# Editing a nanobody against a four-helix bundle

The target was a four-helix bundle protein from Bacillales. Its binding site lay on a largely helical face that mixed aromatic, aliphatic and charged side chains.

Target sequence: MKDPKTLEVSKRIRVFVHKCYEVTNKFPSLEKFELSSQLRRASSSIYLNLSEGNPSIYKKTYIKHLDSSICSGHEVRAIFDLILDLEYITLEEHEQLENEMKEIQYILTAIINKARREVVSGIV

Starting nanobody: EVKLVESGGGLVQPGGSLRLSCAASGSISRFQFMGWYRQTPGKQRDLVADIITADLTIYGDSVKGRFTISRDNTKNTVYLQMNSLKPEDTAVYYCYGDTKSRKTYWGQGTQVTVSS

Folding the sequences together gives this model.
């Protein structure tokens, strides 16, 4: 059974992935298989890694999947910095994207910390 | 080895429907992501649809509301249901899949022609 926080963050991540795809539509066509592809894959991986986790059976594997989601989030934030520097997005757009990614990562970190405490205590 | 094979293309009248299928071999390695691109003569390939999971699908702006991507959870097979087809949808449609190691595989393409 999925944690209520996991269900809510999953919904936020899906909305965020759609937003990332929309952002890539603004990039010059030369980026189609470069930065556009990289942002699409990194943002999608946040969701895919979360969806592959199952905390009820394989708690340590679940933690590894959540760690991978957070790492994909850092990759997304690095790409946000690059596309700001290249002037593909405005500073205002960068702040909105960065803040939402940080919020998602904060929630994922809270879920990881709970899961790690459960492994140490032997609950799972 | 992984191979992608498209099927279901053809000639259809405006307003018609087609269903594309793409089957992947090499069941040892499942694709993380699958989707469809299309290419018209003299243009670059454009995203038609990506499927990340059954709950997360993404469409190009020109096909939203008309096309539906789906994937068989038990196979490396992806489908594209194309409704309300327009002449502008005439293109070669390419299936693709991405592996966990970030290698992209492309099909050979299937022609879709929408004309009266």
């Amino acid at each position: 059974m999925k944690d209520p926080k996991t269900l809510e963050v999953s919904k936020r991540i899906r909305v965020f992935v759609h937003k990332c795809y929309e952002v890539t539509n603004k990039f010059p066509s030369l980026e189609k298989f470069e930065l556009s592809s990289q942002l699409r894959r990194a943002s999608s991986s946040i969701y895919l890694n979360l969806s592959e986790g199952n905390p009820s059976i394989y708690k340590k594997t679940y933690i590894k999947h959540l760690d991978s989601s957070i790492c994909s989030g850092h990759e997304v934030r690095a790409i946000f910095d690059l596309i700001l520097d290249l002037e593909y997005i405005t500073l205002e757009e960068h702040e909105q994207l960065e803040n939402e990614m940080k919020e998602i990562q904060y929630i994922l970190t809270a879920i990881i910390n709970k899961a790690r405490r459960e492994v140490v205590s032997g609950i799972v | 080895e992984v191979k992608l094979v498209e099927s279901g293309g053809g000639l259809v009248q405006p307003g018609g429907s087609l269903r594309l299928s793409c089957a992947a071999s090499g069941s040892i390695s499942r694709f993380q992501f699958m989707g469809w691109y299309r290419q018209t003569p003299g243009k670059q390939r454009d995203l038609v649809a990506d499927i990340i999971t059954a709950d997360l699908t993404i469409y190009g702006d020109s096909v939203k509301g008309r096309f539906t991507i789906s994937r068989d959870n038990t196979k490396n097979t992806v489908y594209l249901q194309m409704n309300s087809l327009k002449p502008e949808d005439t293109a070669v449609y390419y299936c693709y899949g991405d592996t966990k190691s970030r290698k992209t595989y492309w099909g050979q393409g299937t022609q879709v022609t929408v004309s009266s």

Residues are numbered sequentially along each chain, not by an antibody scheme. Every structure, gain and loss described here was computed rather than measured.

At the start, the binder's CDR2 loop lay against target Val17, His18, Tyr21 and Tyr47. CDR1 met Ser44 and Leu48, CDR3 reached Arg41, and the framework paired with the target's Lys32. A script chose the edits, applying each set to the baseline, the best design up to that point.

## Step 1: Positions 57 and 58

With Thr57 to Ile and Ile58 to Asn in the binder's CDR2, predicted affinity fell sharply. Thr57 had only grazed target His18, while Ile58 had rested against His18 and Tyr21. The variant had no reliable pose. A polar amide may have covered those rings poorly, but neither edit was tested alone.

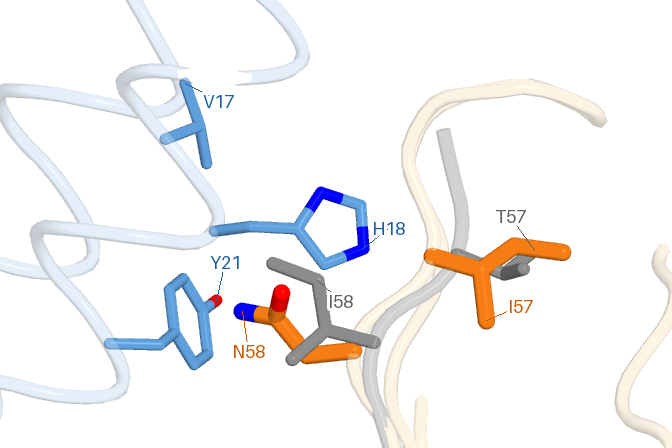
Ile58 to Asn and Thr57 to Ile, overlaid on the earlier pose near target Val17, His18 and Tyr21, with old side chains gray, new ones orange and target residues blue. In every panel, a dashed line is a polar contact in that particular model; the text follows the consensus of the predictions, so the two can differ.

## Step 2: Positions 33 and 56

When Phe33 to Trp and Leu56 to Trp were applied, modelled binding weakened greatly. Phe33 in CDR1 had touched target Ser44 and Leu48, and Leu56 in CDR2 had nestled among Arg14, Val17 and Tyr47. No convincing complex emerged, perhaps because one or both indole rings were too bulky.

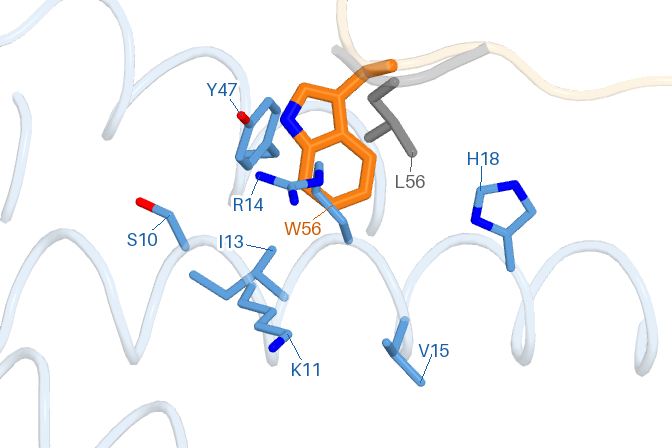
Leu56 to Trp, overlaid on the earlier pose near target Arg14, His18 and Tyr47.

## Step 3: Position 52

With Ile52 to Leu, predicted binding was much reduced. This CDR2 residue had sat against target Ser44, and its replacement left the pose uncertain. Leucine is equally large but branches farther from the backbone, so shape probably mattered here.

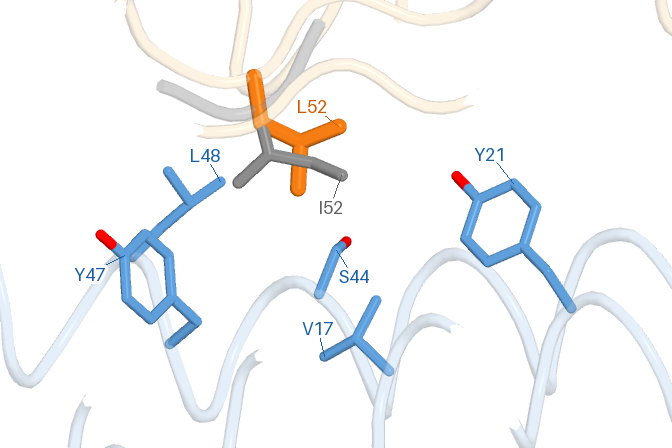
Ile52 to Leu among target Tyr21, Ser44, Tyr47 and Leu48.

## Step 4: Position 50

Once the binder acquired Asp50 to Thr in CDR2, the modelled complex was more stable. Asp50 had leaned on target Tyr21 and hydrogen-bonded to it, whereas threonine merely brushed it. Burying a carboxylate beside that ring may have cost more than the bond repaid. Thr50 joined the baseline.

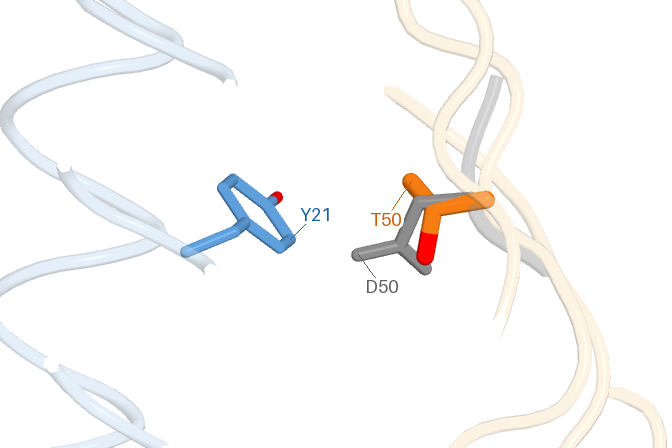
Asp50 to Thr beside target Tyr21.

## Step 5: Positions 50 and 98

Thr50 to Ser with Asp98 to Trp underperformed the baseline in the prediction. Serine, like threonine, hardly reached target Tyr21. In CDR3, Asp98 had formed a salt bridge with target Arg41, while tryptophan lay against Ser37 and Arg41. Losing the charge pair was a plausible cause, though the missing threonine methyl could also have counted.

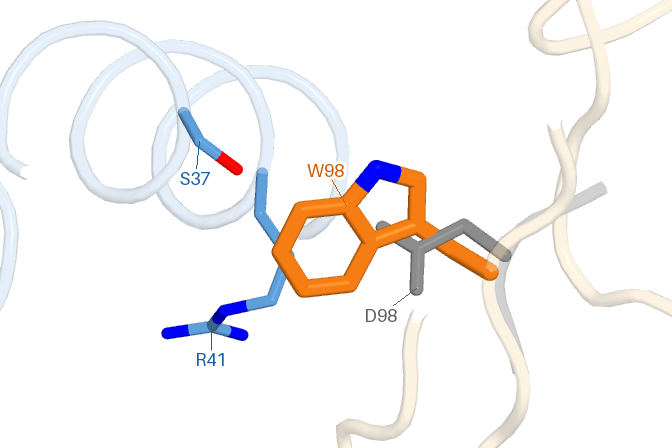
Asp98 to Trp near target Ser37 and Arg41.

## Step 6: Positions 32, 52 and 102

The variant with Gln32 to Phe, Ile52 to Leu and Arg102 to Lys was predicted to bind far worse than the baseline. Gln32 in CDR1 had touched target Leu48, and Ile52 had met Ser44 and Leu48. Arg102 in CDR3 had lain against the similarly charged target Arg41 while pairing with Glu75. No dependable pose remained, and given step 3, Leu52 may have been enough to explain that.

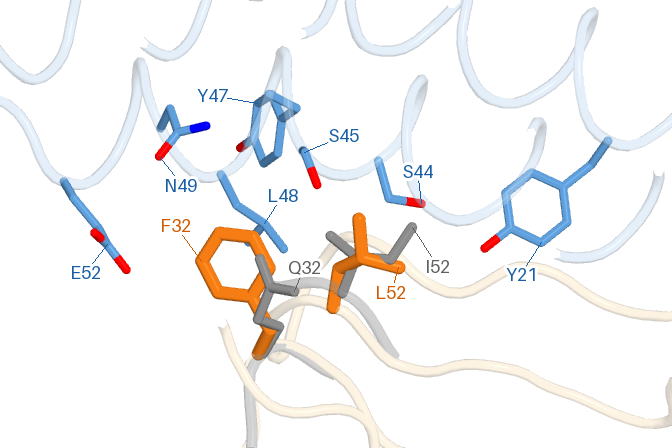
Ile52 to Leu and Gln32 to Phe near target Ser44, Leu48 and Glu52.

## Step 7: Positions 53, 102 and 104

When the binder carried Thr53 to Ile, Arg102 to Lys and Thr104 to Ser, its computed affinity dropped steeply. Thr53 in CDR2 had rested on target Tyr47, Arg102 had paired with Glu75, and Thr104 in CDR3 had skimmed Arg41. The variant could not be placed with confidence. Lys102 recurred from step 6, but was never isolated.

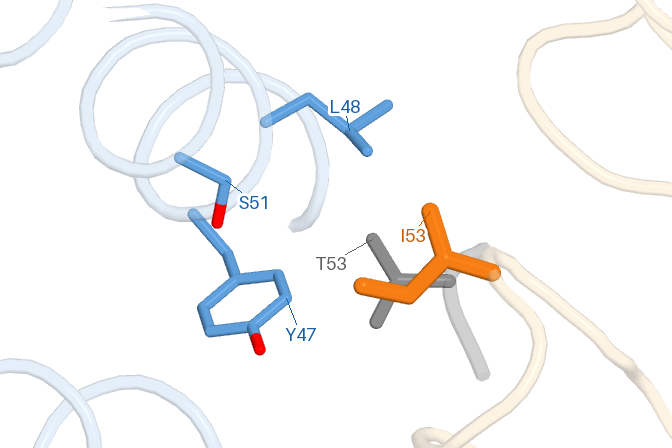
Thr53 to Ile near target Tyr47, Leu48 and Ser51.

## Step 8: Positions 32 and 55

Applying Gln32 to Lys and Asp55 to Gln weakened the predicted interaction. Lysine kept the contact with target Leu48, and position 55 in CDR2 stayed on the fringe of Arg14 and Tyr47. Framework Arg45 even gained a contact with the target's Phe33. The contacts did not explain the decline.

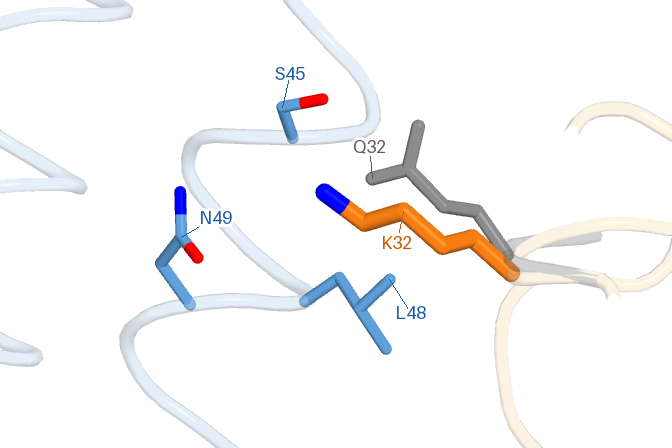
Gln32 to Lys near target Ser45, Leu48 and Asn49.

## Step 9: Positions 33, 100 and 104

With Phe33 to Gln, Lys100 to Arg and Thr104 to Arg, modelled binding was enhanced. Position 33 traded packing against target Arg41, Ser44 and Leu48 for hydrogen bonds to Tyr21 and Ser44. In CDR3, where Lys100 had lacked a steady partner, Arg100 formed a salt bridge with target Glu52. Arg104 brought its positive charge close to target Arg41, normally a penalty.

Elsewhere, binder Gln32 left Leu48 to hydrogen-bond with Glu52, Thr50 settled against Tyr21, and Gln44 bonded to the backbone of target Ser29. Asp98 lost its bridge to Arg41. The new polar pairings may have outweighed the costs, and all three edits entered the baseline.

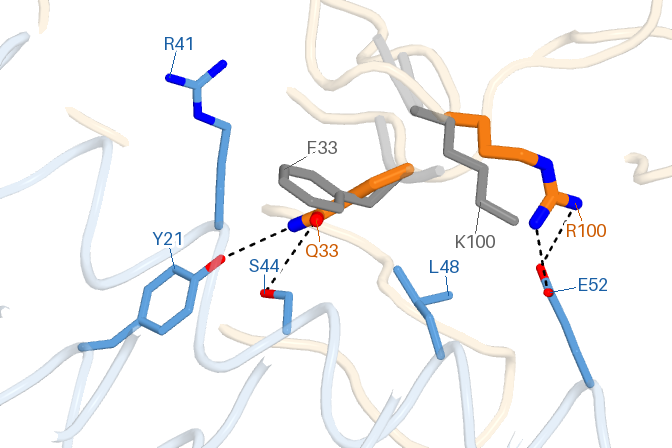
Phe33 to Gln and Lys100 to Arg with target Tyr21, Ser44 and Glu52.

## Step 10: Position 53

With Thr53 to Pro, the complex was predicted to be far less stable. Threonine had lain against target Tyr47, but the proline variant had no trustworthy pose. Proline restricts the backbone and removes its amide hydrogen, which may have distorted CDR2.

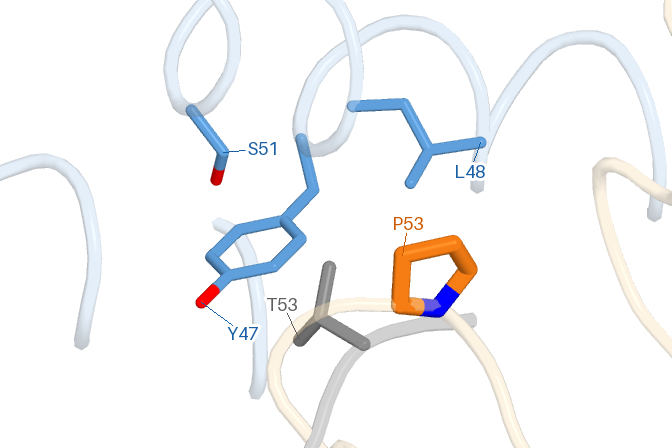
Thr53 to Pro near target Tyr47, Leu48 and Ser51.

## Step 11: Position 98

Asp98 to Gln fell far short of the baseline in predicted binding. Asp98 was by then only marginally in touch with target Arg41, so direct contacts did not explain why the pose became uncertain. Its negative charge, also removed in step 5, may have offset the arginines nearby.

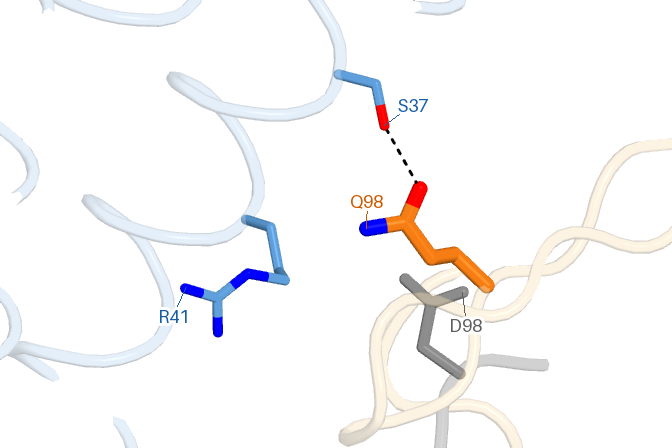
Asp98 to Gln near target Ser37 and Arg41.

## Step 12: Position 104

According to the prediction, the Arg104 to His variant bound worse than the baseline. Histidine removed the like-charge pairing with target Arg41 and just grazed Ser37. However, binder Gln32 swapped its hydrogen bond to Glu52 for bonds to Ser44, Ser45 and the Arg41 backbone, and Arg102 lost its bonds to Ser45 and that same backbone. This rearrangement apparently cost more than easing the repulsion gained.

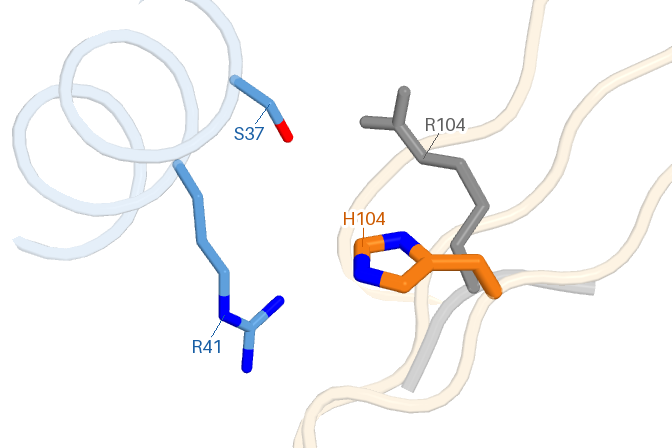
Arg104 to His near target Ser37 and Arg41.

## Step 13: Positions 58, 100 and 102

Given Ile58 to Asn, Arg100 to Pro and Arg102 to Tyr, the binder's expected affinity plunged. Ile58 had covered target His18 and Tyr21, Arg100 had paired with Glu52, and Arg102 had engaged Arg41, Ser45 and Glu75. No credible pose was found, and losing either the hydrophobic cover or the salt bridges could have been responsible.

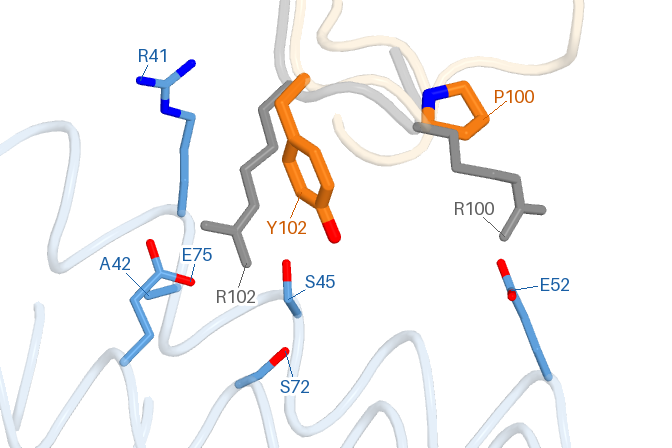
Arg102 to Tyr and Arg100 to Pro, overlaid on the earlier pose near target Arg41, Glu52 and Glu75.

## Step 14: Positions 32 and 53

When Gln32 to Arg and Thr53 to Tyr were applied, predicted binding strengthened. Gln32 had offered a hydrogen bond to target Glu52. Arginine, with its long stem and charged tip, lay along Leu48, hydrogen-bonded to Asn49 and formed a salt bridge with Glu52. Tyr53 kept threonine's contact with Tyr47 and extended to Ser51 and Glu52.

The broader coverage seemed to compensate for binder Arg102 releasing Ser45 and Glu75, and Gln44 losing its bond to Ser29. The pair was carried forward together.

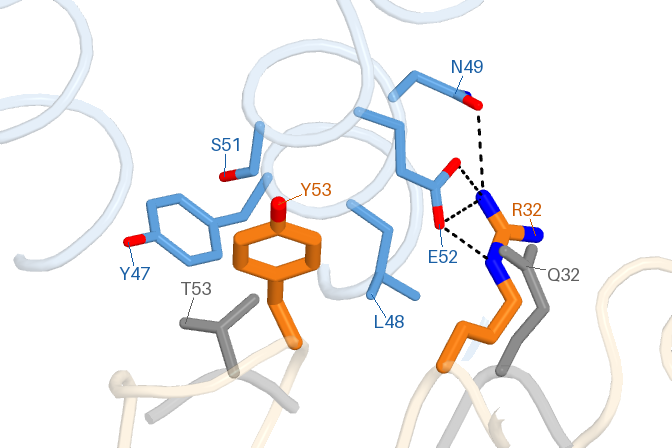
Thr53 to Tyr and Gln32 to Arg with target Tyr47, Leu48, Asn49, Ser51 and Glu52.

## Step 15: Position 56

With Leu56 to Asp, computed binding was drastically reduced, and the pose was unresolved. Leucine had fitted among target Arg14, Val17 and Tyr47. Although Arg14 might seem to invite an acid, this spot probably needed a medium-sized nonpolar group, a reading consistent with step 2.

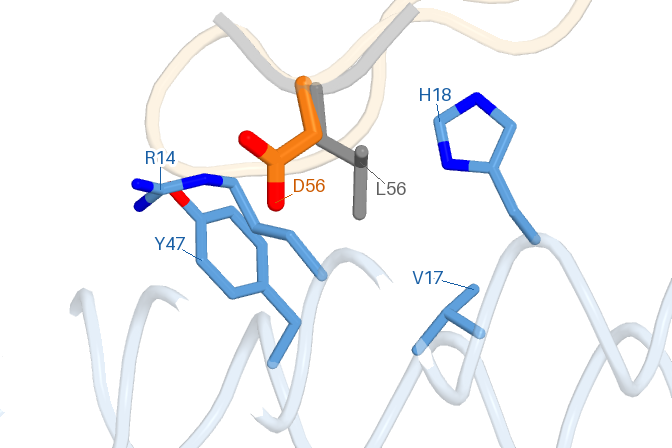
Leu56 to Asp, overlaid on the earlier pose near target Arg14, Val17 and Tyr47.

## Step 16: Positions 32 and 58

After Arg32 to Gln and Ile58 to Gly, the modelled complex was much less stable. Arg32 had engaged target Leu48, Asn49 and Glu52, while Ile58 had spanned Val17, His18 and Tyr21. The variant found no clear placement, plausibly because it lost both a charge and a hydrophobic side chain.

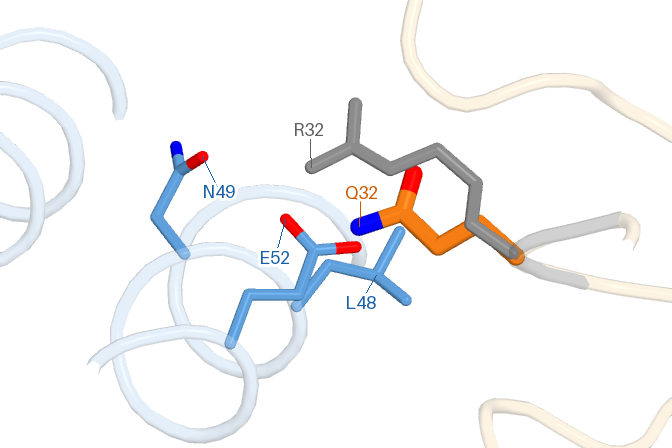
Arg32 to Gln, overlaid on the earlier pose near target Leu48, Asn49 and Glu52.

## Step 17: Positions 32, 55 and 58

Arg32 to Gln, Asp55 to Glu and Ile58 to Val together trailed the baseline by a wide margin in the prediction. Gln32 still touched target Leu48, but lost Asn49 and held Glu52 with only a hydrogen bond. Glu55 preserved aspartate's bond to Tyr47, while the shorter Val58 kept His18 and Tyr21 but missed Val17. New contacts from binder Tyr53 to Leu48 and Arg100 to His65 apparently could not compensate.

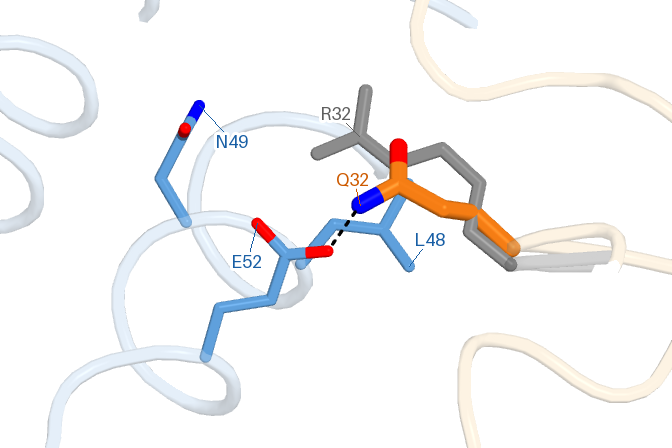
Arg32 to Gln near target Leu48, Asn49 and Glu52.

## Step 18: Positions 32 and 33

The variant with Arg32 to Gln and Gln33 to Phe was predicted to bind far worse than the baseline. Position 32 again gave up target Asn49 and the Glu52 salt bridge. Phe33 exchanged the hydrogen bond to Tyr21 for packing against Ser44 and Leu48, and binder Ile58 slipped off Val17. Restoring these starting residues suggested that polar pairing suited CDR1 better, without showing which edit mattered more.

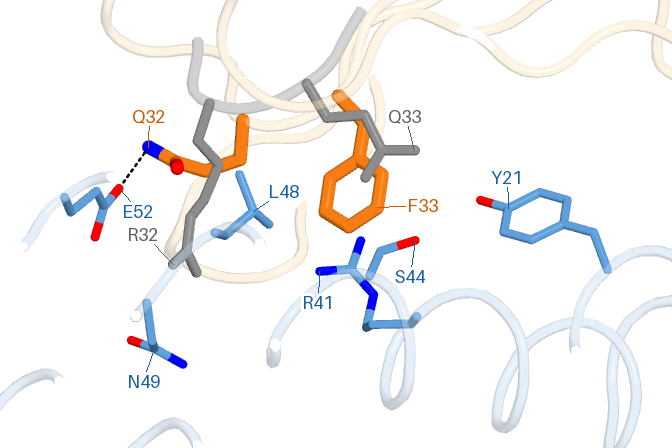
Gln33 to Phe and Arg32 to Gln with target Tyr21, Ser44, Leu48 and Glu52.

## The resulting design

The best design came from step 14. It carried Gln32 to Arg, Phe33 to Gln, Asp50 to Thr, Thr53 to Tyr, Lys100 to Arg and Thr104 to Arg. It was predicted to bind far better than the starting nanobody, with a confidently modelled interface.

Final sequence: EVKLVESGGGLVQPGGSLRLSCAASGSISRFRQMGWYRQTPGKQRDLVATIIYADLTIYGDSVKGRFTISRDNTKNTVYLQMNSLKPEDTAVYYCYGDTRSRKRYWGQGTQVTVSS

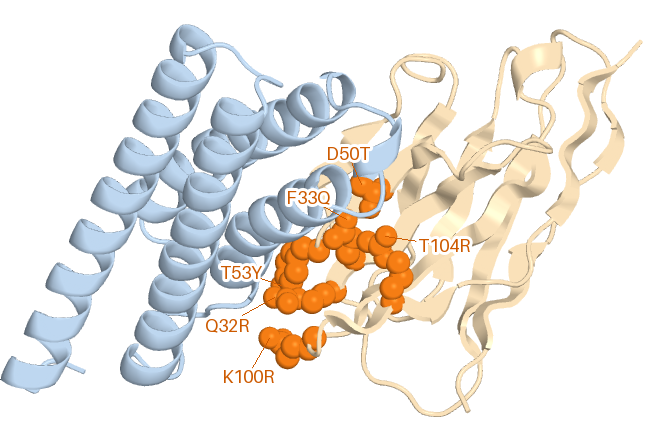
The whole final complex, with the target pale blue, the binder pale orange and side chains that differ from the start as orange spheres.

## What this target wants from a binder

The predictions favored a closely fitted, largely nonpolar CDR2 over target Val17, His18, Tyr21 and Tyr47. That meant binder Ile52, Leu56 and Ile58, with neutral Thr50 beside Tyr21 and aromatic Tyr53 reaching toward Ser51.

Around this core they favored polar partners: binder Arg32 and Arg100 for target Glu52, and Gln33 for Tyr21, although these arrived in combination with other edits. Framework Arg45 and Asp46 held the target's Lys32 at both start and finish.

The clearest edits to avoid, each predicted to weaken binding on its own, were leucine at 52, proline at 53, aspartate at 56, glutamine at 98 and histidine at 104. Smaller or more polar residues at 58 and a return to glutamine at 32 also fared badly, though only in combinations.